The target was a SPOR domain-containing protein from Spirochaetota, and the sequence used may represent just one domain of it.

Target sequence: MKKLVLFLLTLLMLTPLYAGKKKESYSIPDALTQEIKAWPKDQLEYLASVYLELGKQFYTLASEKKKGSEKYQKDSKACFFYAIQVYPIGPSALEAKKILKENWEIIIP

The site lay mostly on helices, with a few loop residues, and offered a mixture of aliphatic, aromatic and charged side chains. The binder was an 85-residue helical minibinder.

Starting binder sequence: NELVEKIEELLEELVNGKGSKEEIAKKLKKLLKGVKKKDREEVKQIFVKEIAKALEKIDDEDKRAALQIVVFLIVKLLVELEKKD

Backbone model:
């Protein structure tokens, strides 16, 4: 518990380091990939479902906003890519792949 | 709903950089411990809504990306607390 809290704070402090990287990458940082590697399947599916729903929320915002729509579309795509990366074989990843294909013609094998 | 409002307040404090991130995480942990398995879906939807709202206030693309990544860490905490119940 206390170690997890410190880990969370450490990741927040690493944010400036990622700011110097390519912003168009939708890849999950390697540190987070290692963290979730040993997670049980139900935890991975729950995480993927959170990203799926967040992506849907950003998609709705992109549709509603006259200004900043491109920013929300980028956020939406990123969340759907994250849902797929955290648990590729779950129902949330399958839905995220469908949404990416239907809305942006992005095909994830 | 009162639990949801407290979670929302803590998430806004975290996004705005107000207060200690460690203290915010401790308070969030206490609130999430009160969430039962039957309420998991509602908490997920509220969490999703509040993160999206917080990100709407931020124009800095790097801060937006960082908050999207923080979702991993909060979900891990939420699931671990529910396992103890």
């Amino acid at each position: 518990m206390k170690k997890l809290v410190l880990f969370l704070l450490t990741l927040l402090m690493l944010t400036p380091l990622y700011a110097g990287k390519k912003k168009e990458s939708y890849s999950i940082p390697d540190a987070l990939t290692q963290e979730i590697k040993a997670w049980p399947k139900d935890q991975l599916e729950y995480l993927a479902s959170v990203y799926l729903e967040l992506g849907k929320q950003f998609y709705t915002l992109a549709s509603e906003k006259k200004k900043g729509s491109e920013k929300y579309q980028k956020d939406s795509k990123a969340c759907f890519f994250y849902a797929i990366q955290v648990y590729p074989i779950g129902p949330s990843a399958l839905e995220a792949k469908k949404i990416l294909k239907e809305n942006w013609e992005i095909i994830i094998p | 709903n009162e639990l949801v409002e407290k979670i929302e307040e803590l998430l806004e404090e975290l996004v705005n950089g107000k207060g200690s991130k460690e203290e915010i995480a401790k308070k969030l942990k206490k609130l999430l411990k009160g969430v039962k398995k039957k309420d998991r879906e509602e908490v997920k939807q509220i969490f999703v809504k509040e993160i999206a709202k917080a990100l709407e206030k931020i124009d800095d693309e790097d801060k937006r990306a960082a908050l999207q990544i923080v979702v991993f860490l909060i979900v891990k905490l939420l699931v671990e607390l529910e396992k103890k119940d």

All structures and binding effects described here were predicted by computer and should not be taken as laboratory results. A script chose the replacements, and each variant was built on and compared with the working design, the best one up to that point. At first this was the starting binder, which could not be placed reliably on the target.

## Variant 1: D59E/L73F

D59E/L73F left the modelled interaction about as strong as before. In the binder's loop before helix 4, the longer E59 formed a salt bridge with target K71, while F73 on helix 4 lay against target F7, L11 and L32. These chemically reasonable pairings brought no clear advantage, and neither replacement was kept.

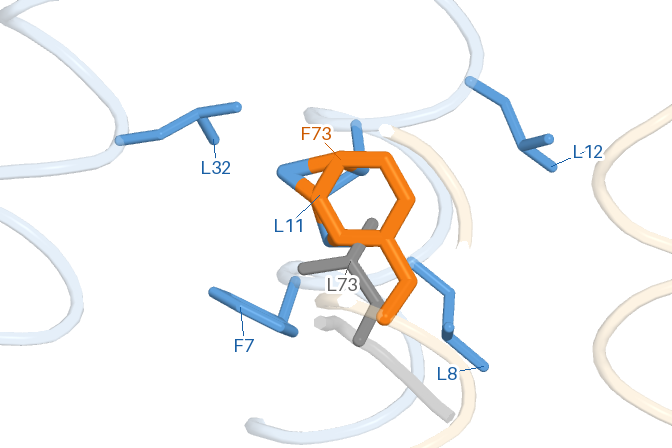
L73F near target F7, L11 and L32, with the old side chain gray, the new one orange and target residues blue. Dashes in these pictures mark polar contacts in a single prediction; some don't hold up in repeat predictions, and the text doesn't count them.

## Variant 2: F72L

With F72L, on helix 4, the modelled interaction was essentially unchanged. Leucine, smaller and more flexible than phenylalanine, rested against target L32, E35 and W39. The starting binder offered no dependable contacts for comparison, and it remained the working design.

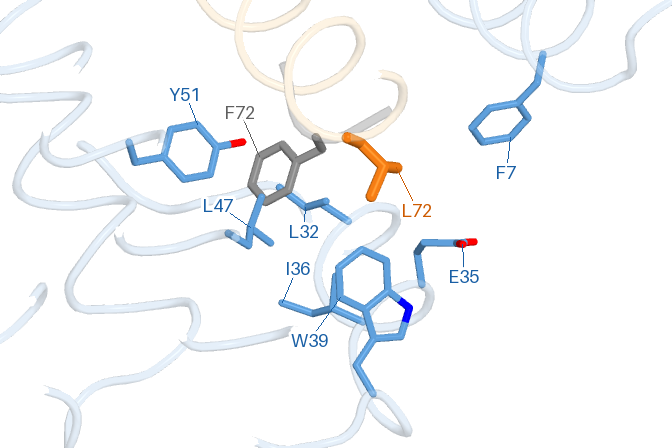
F72L among target F7, L32, E35, I36 and W39.

## Variant 3: E61D

E61D made no appreciable difference to the modelled interaction. It shortened an acidic side chain at the start of helix 4, and the aspartate found no lasting partner on the target. It was set aside.

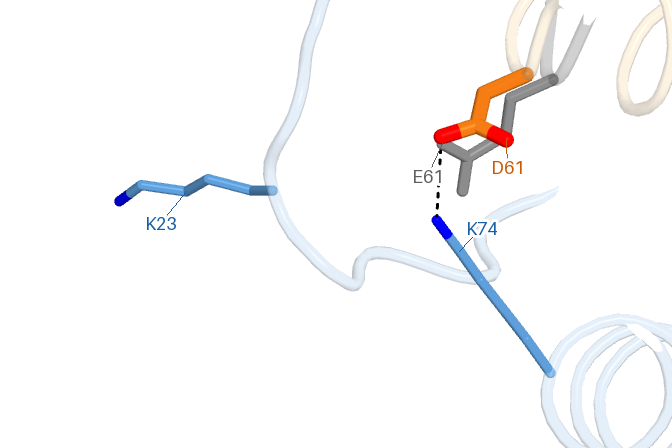
E61D with target K23 and K74.

## Variant 4: I58V

The modelled interaction became stronger with I58V. This removed one carbon from a residue in the loop between helices 3 and 4. The binder now had a credible pose, yet V58 made no persistent target contact, so any benefit was presumably indirect, perhaps through the loop's shape. I58V entered the working design.

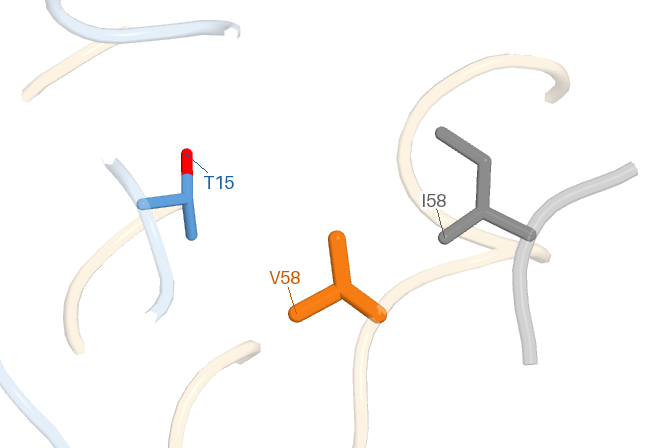
I58V near target T15, with the old binder laid onto the new pose.

## Variant 5: I74A

After I74A, the modelled interaction held roughly steady. Neither the large nor the small side chain at this helix 4 position consistently touched the target. Elsewhere, binder K63 lost its packing against target D75, and binder L77 against target L4, at little apparent cost. I74 was retained.

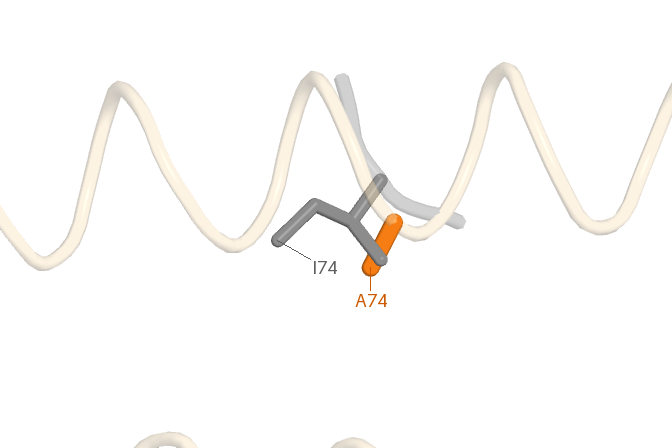
I74A, with the old binder laid onto the new pose and no target residue close enough to draw.

## Variant 6: E56R/E80M

E56R/E80M weakened the modelled interaction. Binder E56, on helix 3, had leaned against target Y72, while E80, on helix 4, only grazed target L4. The variant had no reliable pose. Reversing the charge at the better-engaged position 56 was a plausible cause, but the replacements were not separated, and both were dropped.

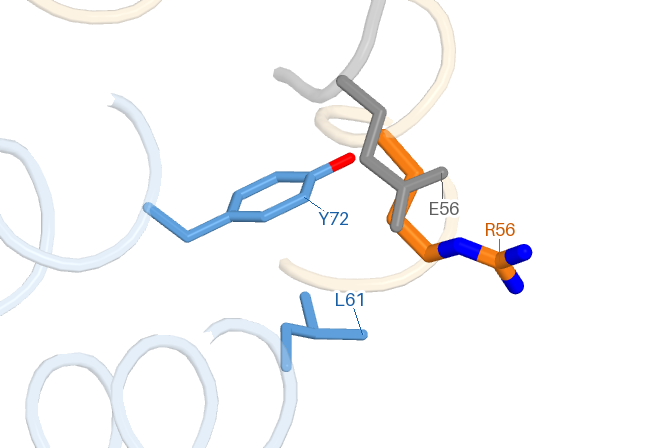
E56R beside target L61 and Y72.

## Variant 7: L67Y/V75L

A much weaker modelled interaction followed L67Y/V75L. On helix 4, L67 had nestled against target L54, F58, C79 and Y82, and V75 against target Y46, L47 and V50. With both enlarged, the binder could no longer be placed with confidence. These largely nonpolar pockets may have lacked room for a phenol ring or a longer branch. The working design stayed as it was.

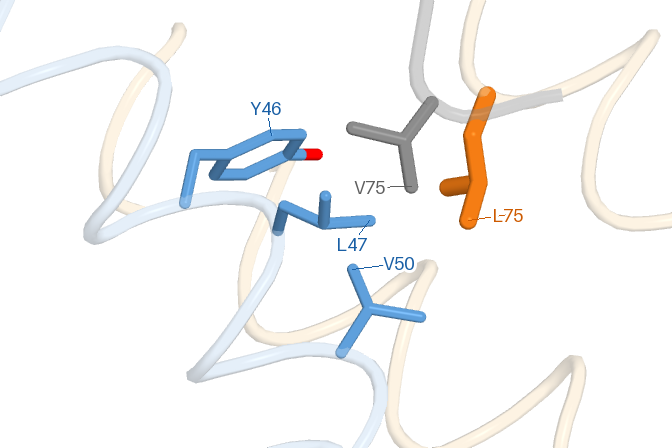
V75L near target Y46, L47 and V50, with the variant laid onto the earlier design's pose.

## Variant 8: K44R/V79I

K44R/V79I strengthened the modelled interaction. On helix 3, K44 had touched target Y46 and V50 and hydrogen-bonded to target S49. Arginine gave up V50 but kept the rest and added a hydrogen bond to the S49 backbone, as its multiple donor groups allow. On helix 4, V79 had reached only target Q43, whereas the longer isoleucine also met target W39 and Y46.

Binder F72 gained contact with target L47, while binder Q68 lost hydrogen bonds to target S27 and Y51. Either replacement could have supplied the benefit, and both were carried forward.

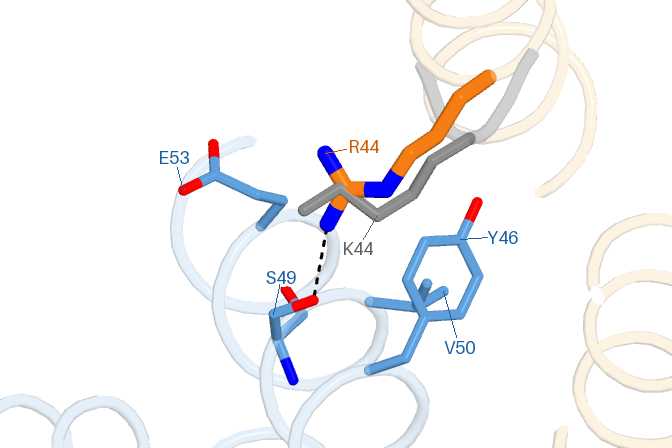
K44R with target Y46, S49, V50 and E53.

## Variant 9: V48I/V71L

The modelled interaction fell sharply with V48I/V71L. On helix 3, I48 added target V50 to the E53 and L54 contacts that valine had made. On helix 4, position 71 exchanged target Y51 for V50. The pose shifted, creating a salt bridge from binder D59 to target K71 but breaking the one from binder K63 to target D75, along with the hydrogen bond from binder E56 to target Y72. The extra bulk may have pushed the binder out of register, and the pair was discarded.

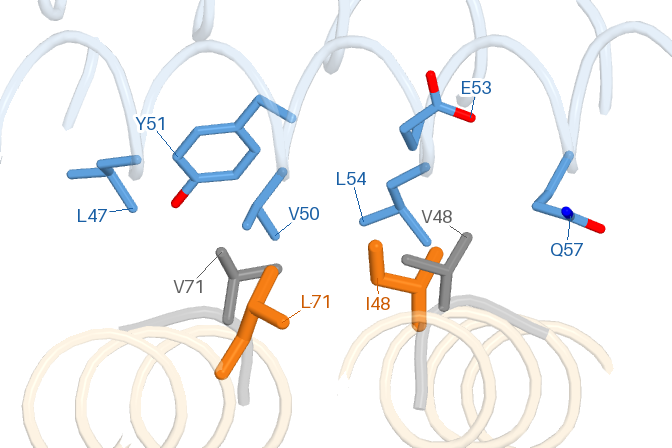
V48I/V71L among target V50, Y51, E53 and L54.

## Variant 10: R64E/V75A

R64E/V75A, both on helix 4, made the modelled interaction far weaker. R64 had formed salt bridges with target E24 and D75 and touched target A78, while binder V75 sat against target W39, Y46, L47 and V50. No dependable pose remained. Glutamate would be expected to repel those acidic partners, and alanine to underfill the pocket, but their shares of the loss were unknown. Neither was adopted.

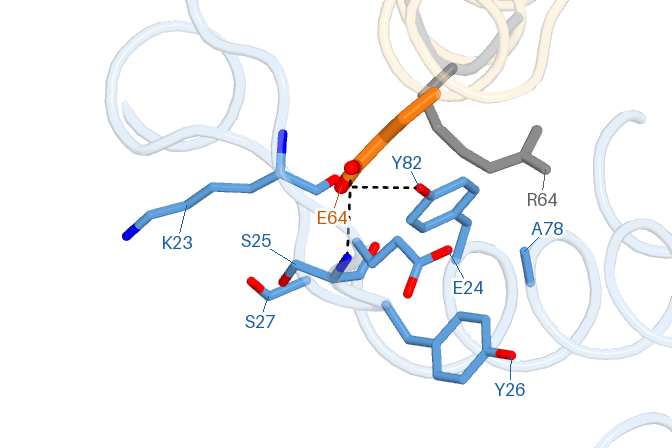
R64E near target E24, A78 and Y82.

## Variant 11: R64E/V71A

With R64E/V71A, the modelled interaction was greatly weakened, and again there was no trustworthy pose. The charge reversal opposite target E24 and D75 came this time with a smaller side chain where binder V71 had met target Y51. The repeated loss cast suspicion on R64E without isolating it, and the working design was left alone.

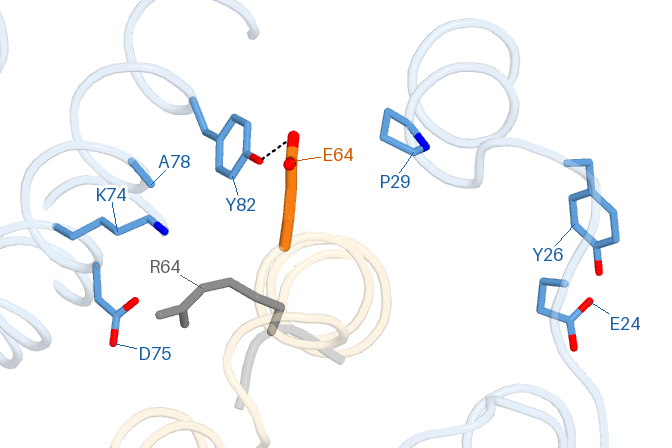
R64E with target E24, D75, A78 and Y82.

## Variant 12: Q68H/F72L

The modelled interaction grew much stronger with Q68H/F72L, both on helix 4. Q68 had touched target P29, L32 and Y82 and hydrogen-bonded to Y82. Histidine kept that packing, added target Y51 and moved its hydrogen bond there, a suitable role for a polar ring among tyrosines. At position 72, leucine retained target F7, L32 and L47 while trading I36 and Y51 for L11, E35 and W39. Binder R64 now lay against target Y82 and hydrogen-bonded to it.

The smaller leucine may have freed Y51 for histidine. F72L alone had made little difference, but in a different background, so neither replacement could take sole credit. Both joined the working design.

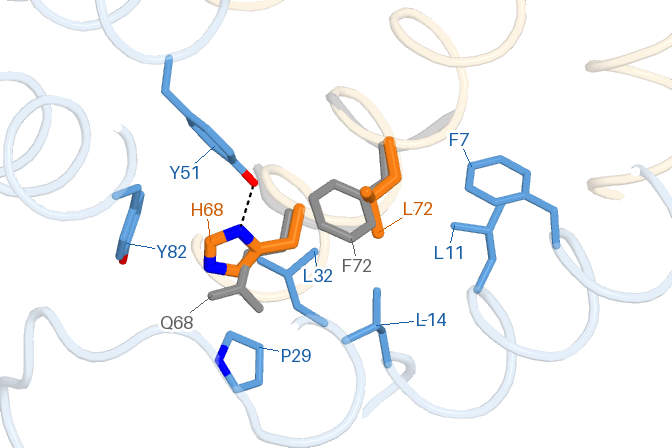
Q68H/F72L among target F7, L11, P29, L32, Y51 and Y82.

## Variant 13: L73N

L73N produced a far weaker modelled interaction. On helix 4, leucine had rested against target F7, whereas asparagine touched and hydrogen-bonded to target T15 in a shifted pose. New contacts, including a salt bridge from binder D60 to target K71, did not compensate. A polar amide probably suited the surface around F7 poorly, and L73 was kept.

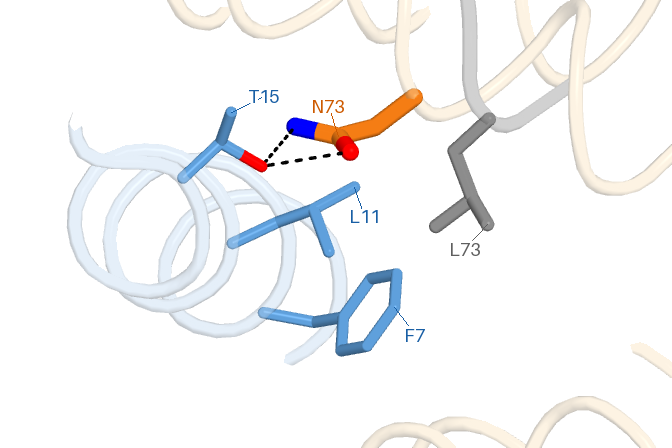
L73N near target F7, L11 and T15.

## Variant 14: A25I

The modelled interaction weakened with A25I, on helix 2. Alanine had just brushed target L8, and the bulkier isoleucine made no stable target contact. So small a contact change hardly explained the loss. The replacement was not kept.

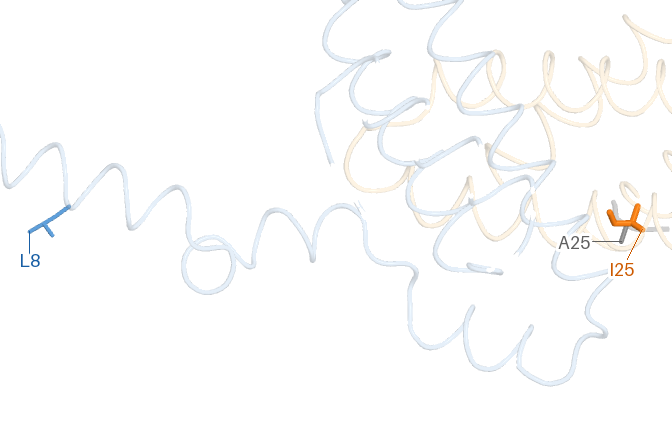
A25I beside target L8.

## Variant 15: A25I/L73N

Together, A25I/L73N gave a weaker modelled interaction. Neither new residue steadily engaged the target, so the contacts with target L8 and F7 disappeared. The pose moved, separating binder K63 from target D75 and breaking the hydrogen bond from binder R64 to target Y82. The decline was milder than with L73N alone, showing that the predicted effects did not simply add. Both were again left out.

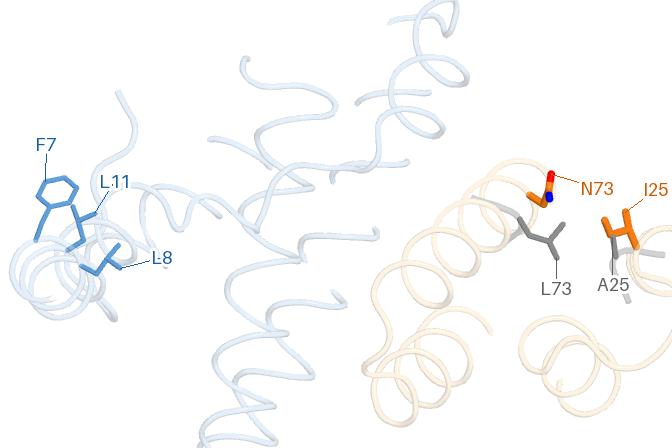
A25I/L73N with target F7, L8 and L11.

## Variant 16: V48A/L73N

V48A/L73N cut the strength of the modelled interaction substantially. On helix 3, alanine kept target E53 but no longer reached L54, while N73 left target F7 and only skimmed T15. The shifted pose also brought binder E41 near the similarly charged target E53. Because L73N alone had caused a large loss, the cost of V48A was uncertain. The variant was dropped.

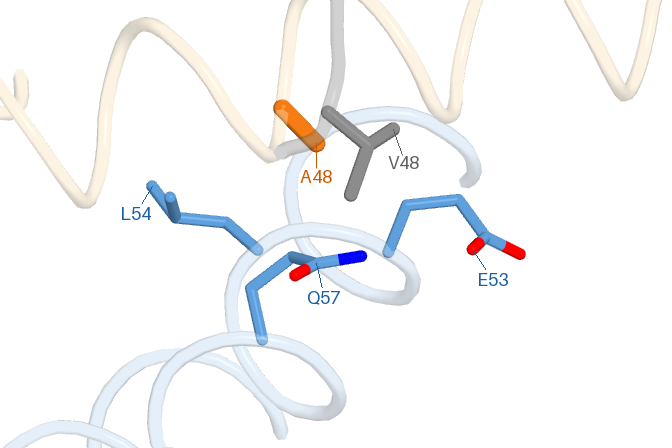
V48A near target E53, L54 and Q57.

## Variant 17: A52I/R64I

Under A52I/R64I, the modelled interaction became much weaker. On helix 3, I52 added target L54 to alanine's contacts with Q57 and F58. On helix 4, I64 lost arginine's salt bridge to target D75 and its hydrogen bond to target Y82, retaining only a glancing contact with that ring. Losing these polar links was a likely cause, although crowding at position 52 could also have contributed. Neither replacement was retained.

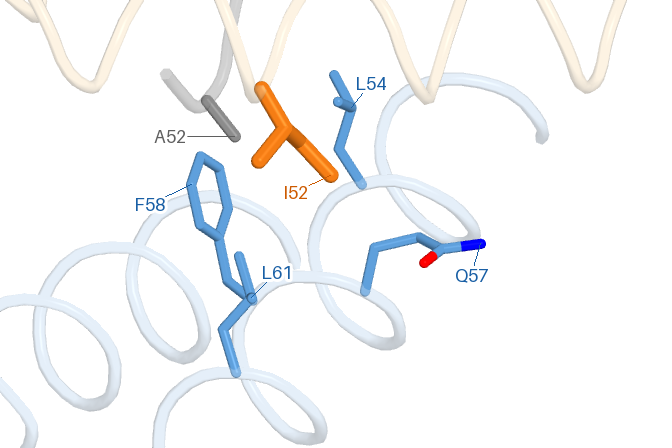
A52I among target L54, Q57, F58 and L61.

## Variant 18: V71A

V71A alone left the modelled interaction far weaker. Alanine still touched target Y51 from helix 4, but hydrogen bonds disappeared between binder R44 and target S49 and between binder E56 and target Y72. Valine may have been the right size to seat the binder, consistent with the loss in the variant carrying leucine here. The result also meant that R64E was not needed to explain variant 11. V71 stayed.

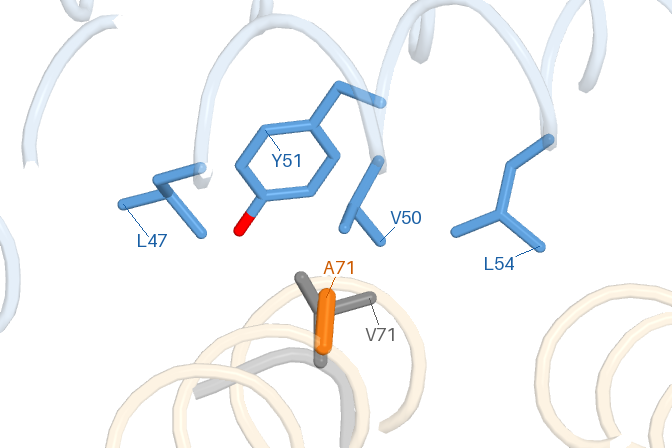
V71A with target L47, V50, Y51 and L54.

## Variant 19: L3I

L3I brought a large drop in the modelled interaction. Neither isomer, on helix 1, maintained a target contact. Nevertheless the pose shifted, losing the salt bridge from binder K63 to target D75 and the hydrogen bond from binder R64 to target Y82. Local contacts did not explain this, though a β-branched side chain might have disturbed the binder's own helix packing. L3I was not adopted.

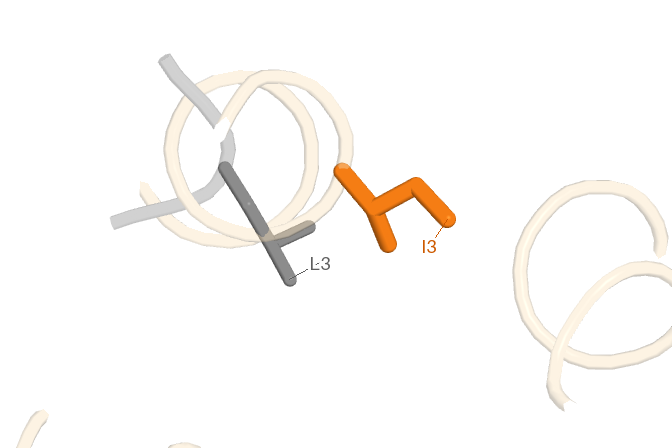
L3I, with no target residue close enough to draw.

## The final design and what the predictions favored

The best design overall was variant 12, carrying K44R/I58V/Q68H/F72L/V79I. Its modelled interaction was far stronger than that of the starting binder, and its interface was predicted with confidence.

Final binder sequence: NELVEKIEELLEELVNGKGSKEEIAKKLKKLLKGVKKKDREEVRQIFVKEIAKALEKVDDEDKRAALHIVVLLIVKLLIELEKKD

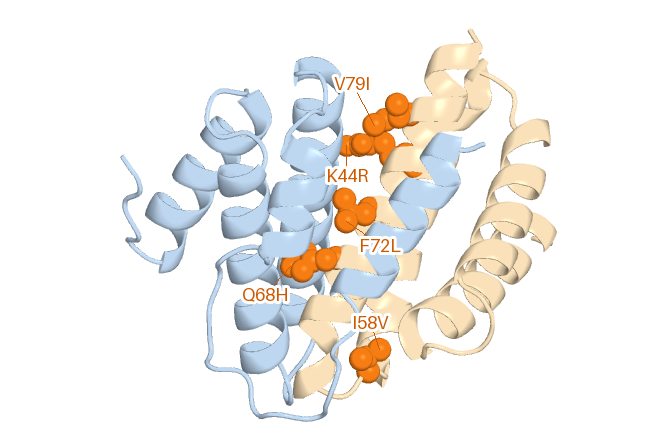
The whole final complex, with the target pale blue, the binder pale orange and side chains that differ from the start as orange spheres.

The predictions favored a closely fitted nonpolar face on helix 4. Binder L72 lay among target F7, L11, L32, W39 and L47, with L73 against F7 and I69 against L11 and L14. Binder V71 met target Y51, V75 filled the space by W39, Y46, L47 and V50, and I79 reached Q43 and Y46. Helix 3 contributed V48 and I51 against target L54, and the small A52 against Q57 and F58.

Around this face, the preferred designs had well-matched polar groups: a histidine at binder position 68 for target Y51, arginine at 64 for D75 and Y82, lysine at 63 for D75, arginine at 44 for S49, and glutamate at 56 for Y72. Support for these came from contacts and combined replacements rather than isolated tests.

Single replacements argued most directly against shrinking binder V71, putting a polar asparagine at 73, or introducing isoleucine at 3 or 25. Paired ones suggested caution about resizing V48 or V75, enlarging A52 or L67, and removing the positive charge at 64. Overall, the predictions favored medium-sized nonpolar side chains that preserved the pose and its surrounding polar links over extra bulk.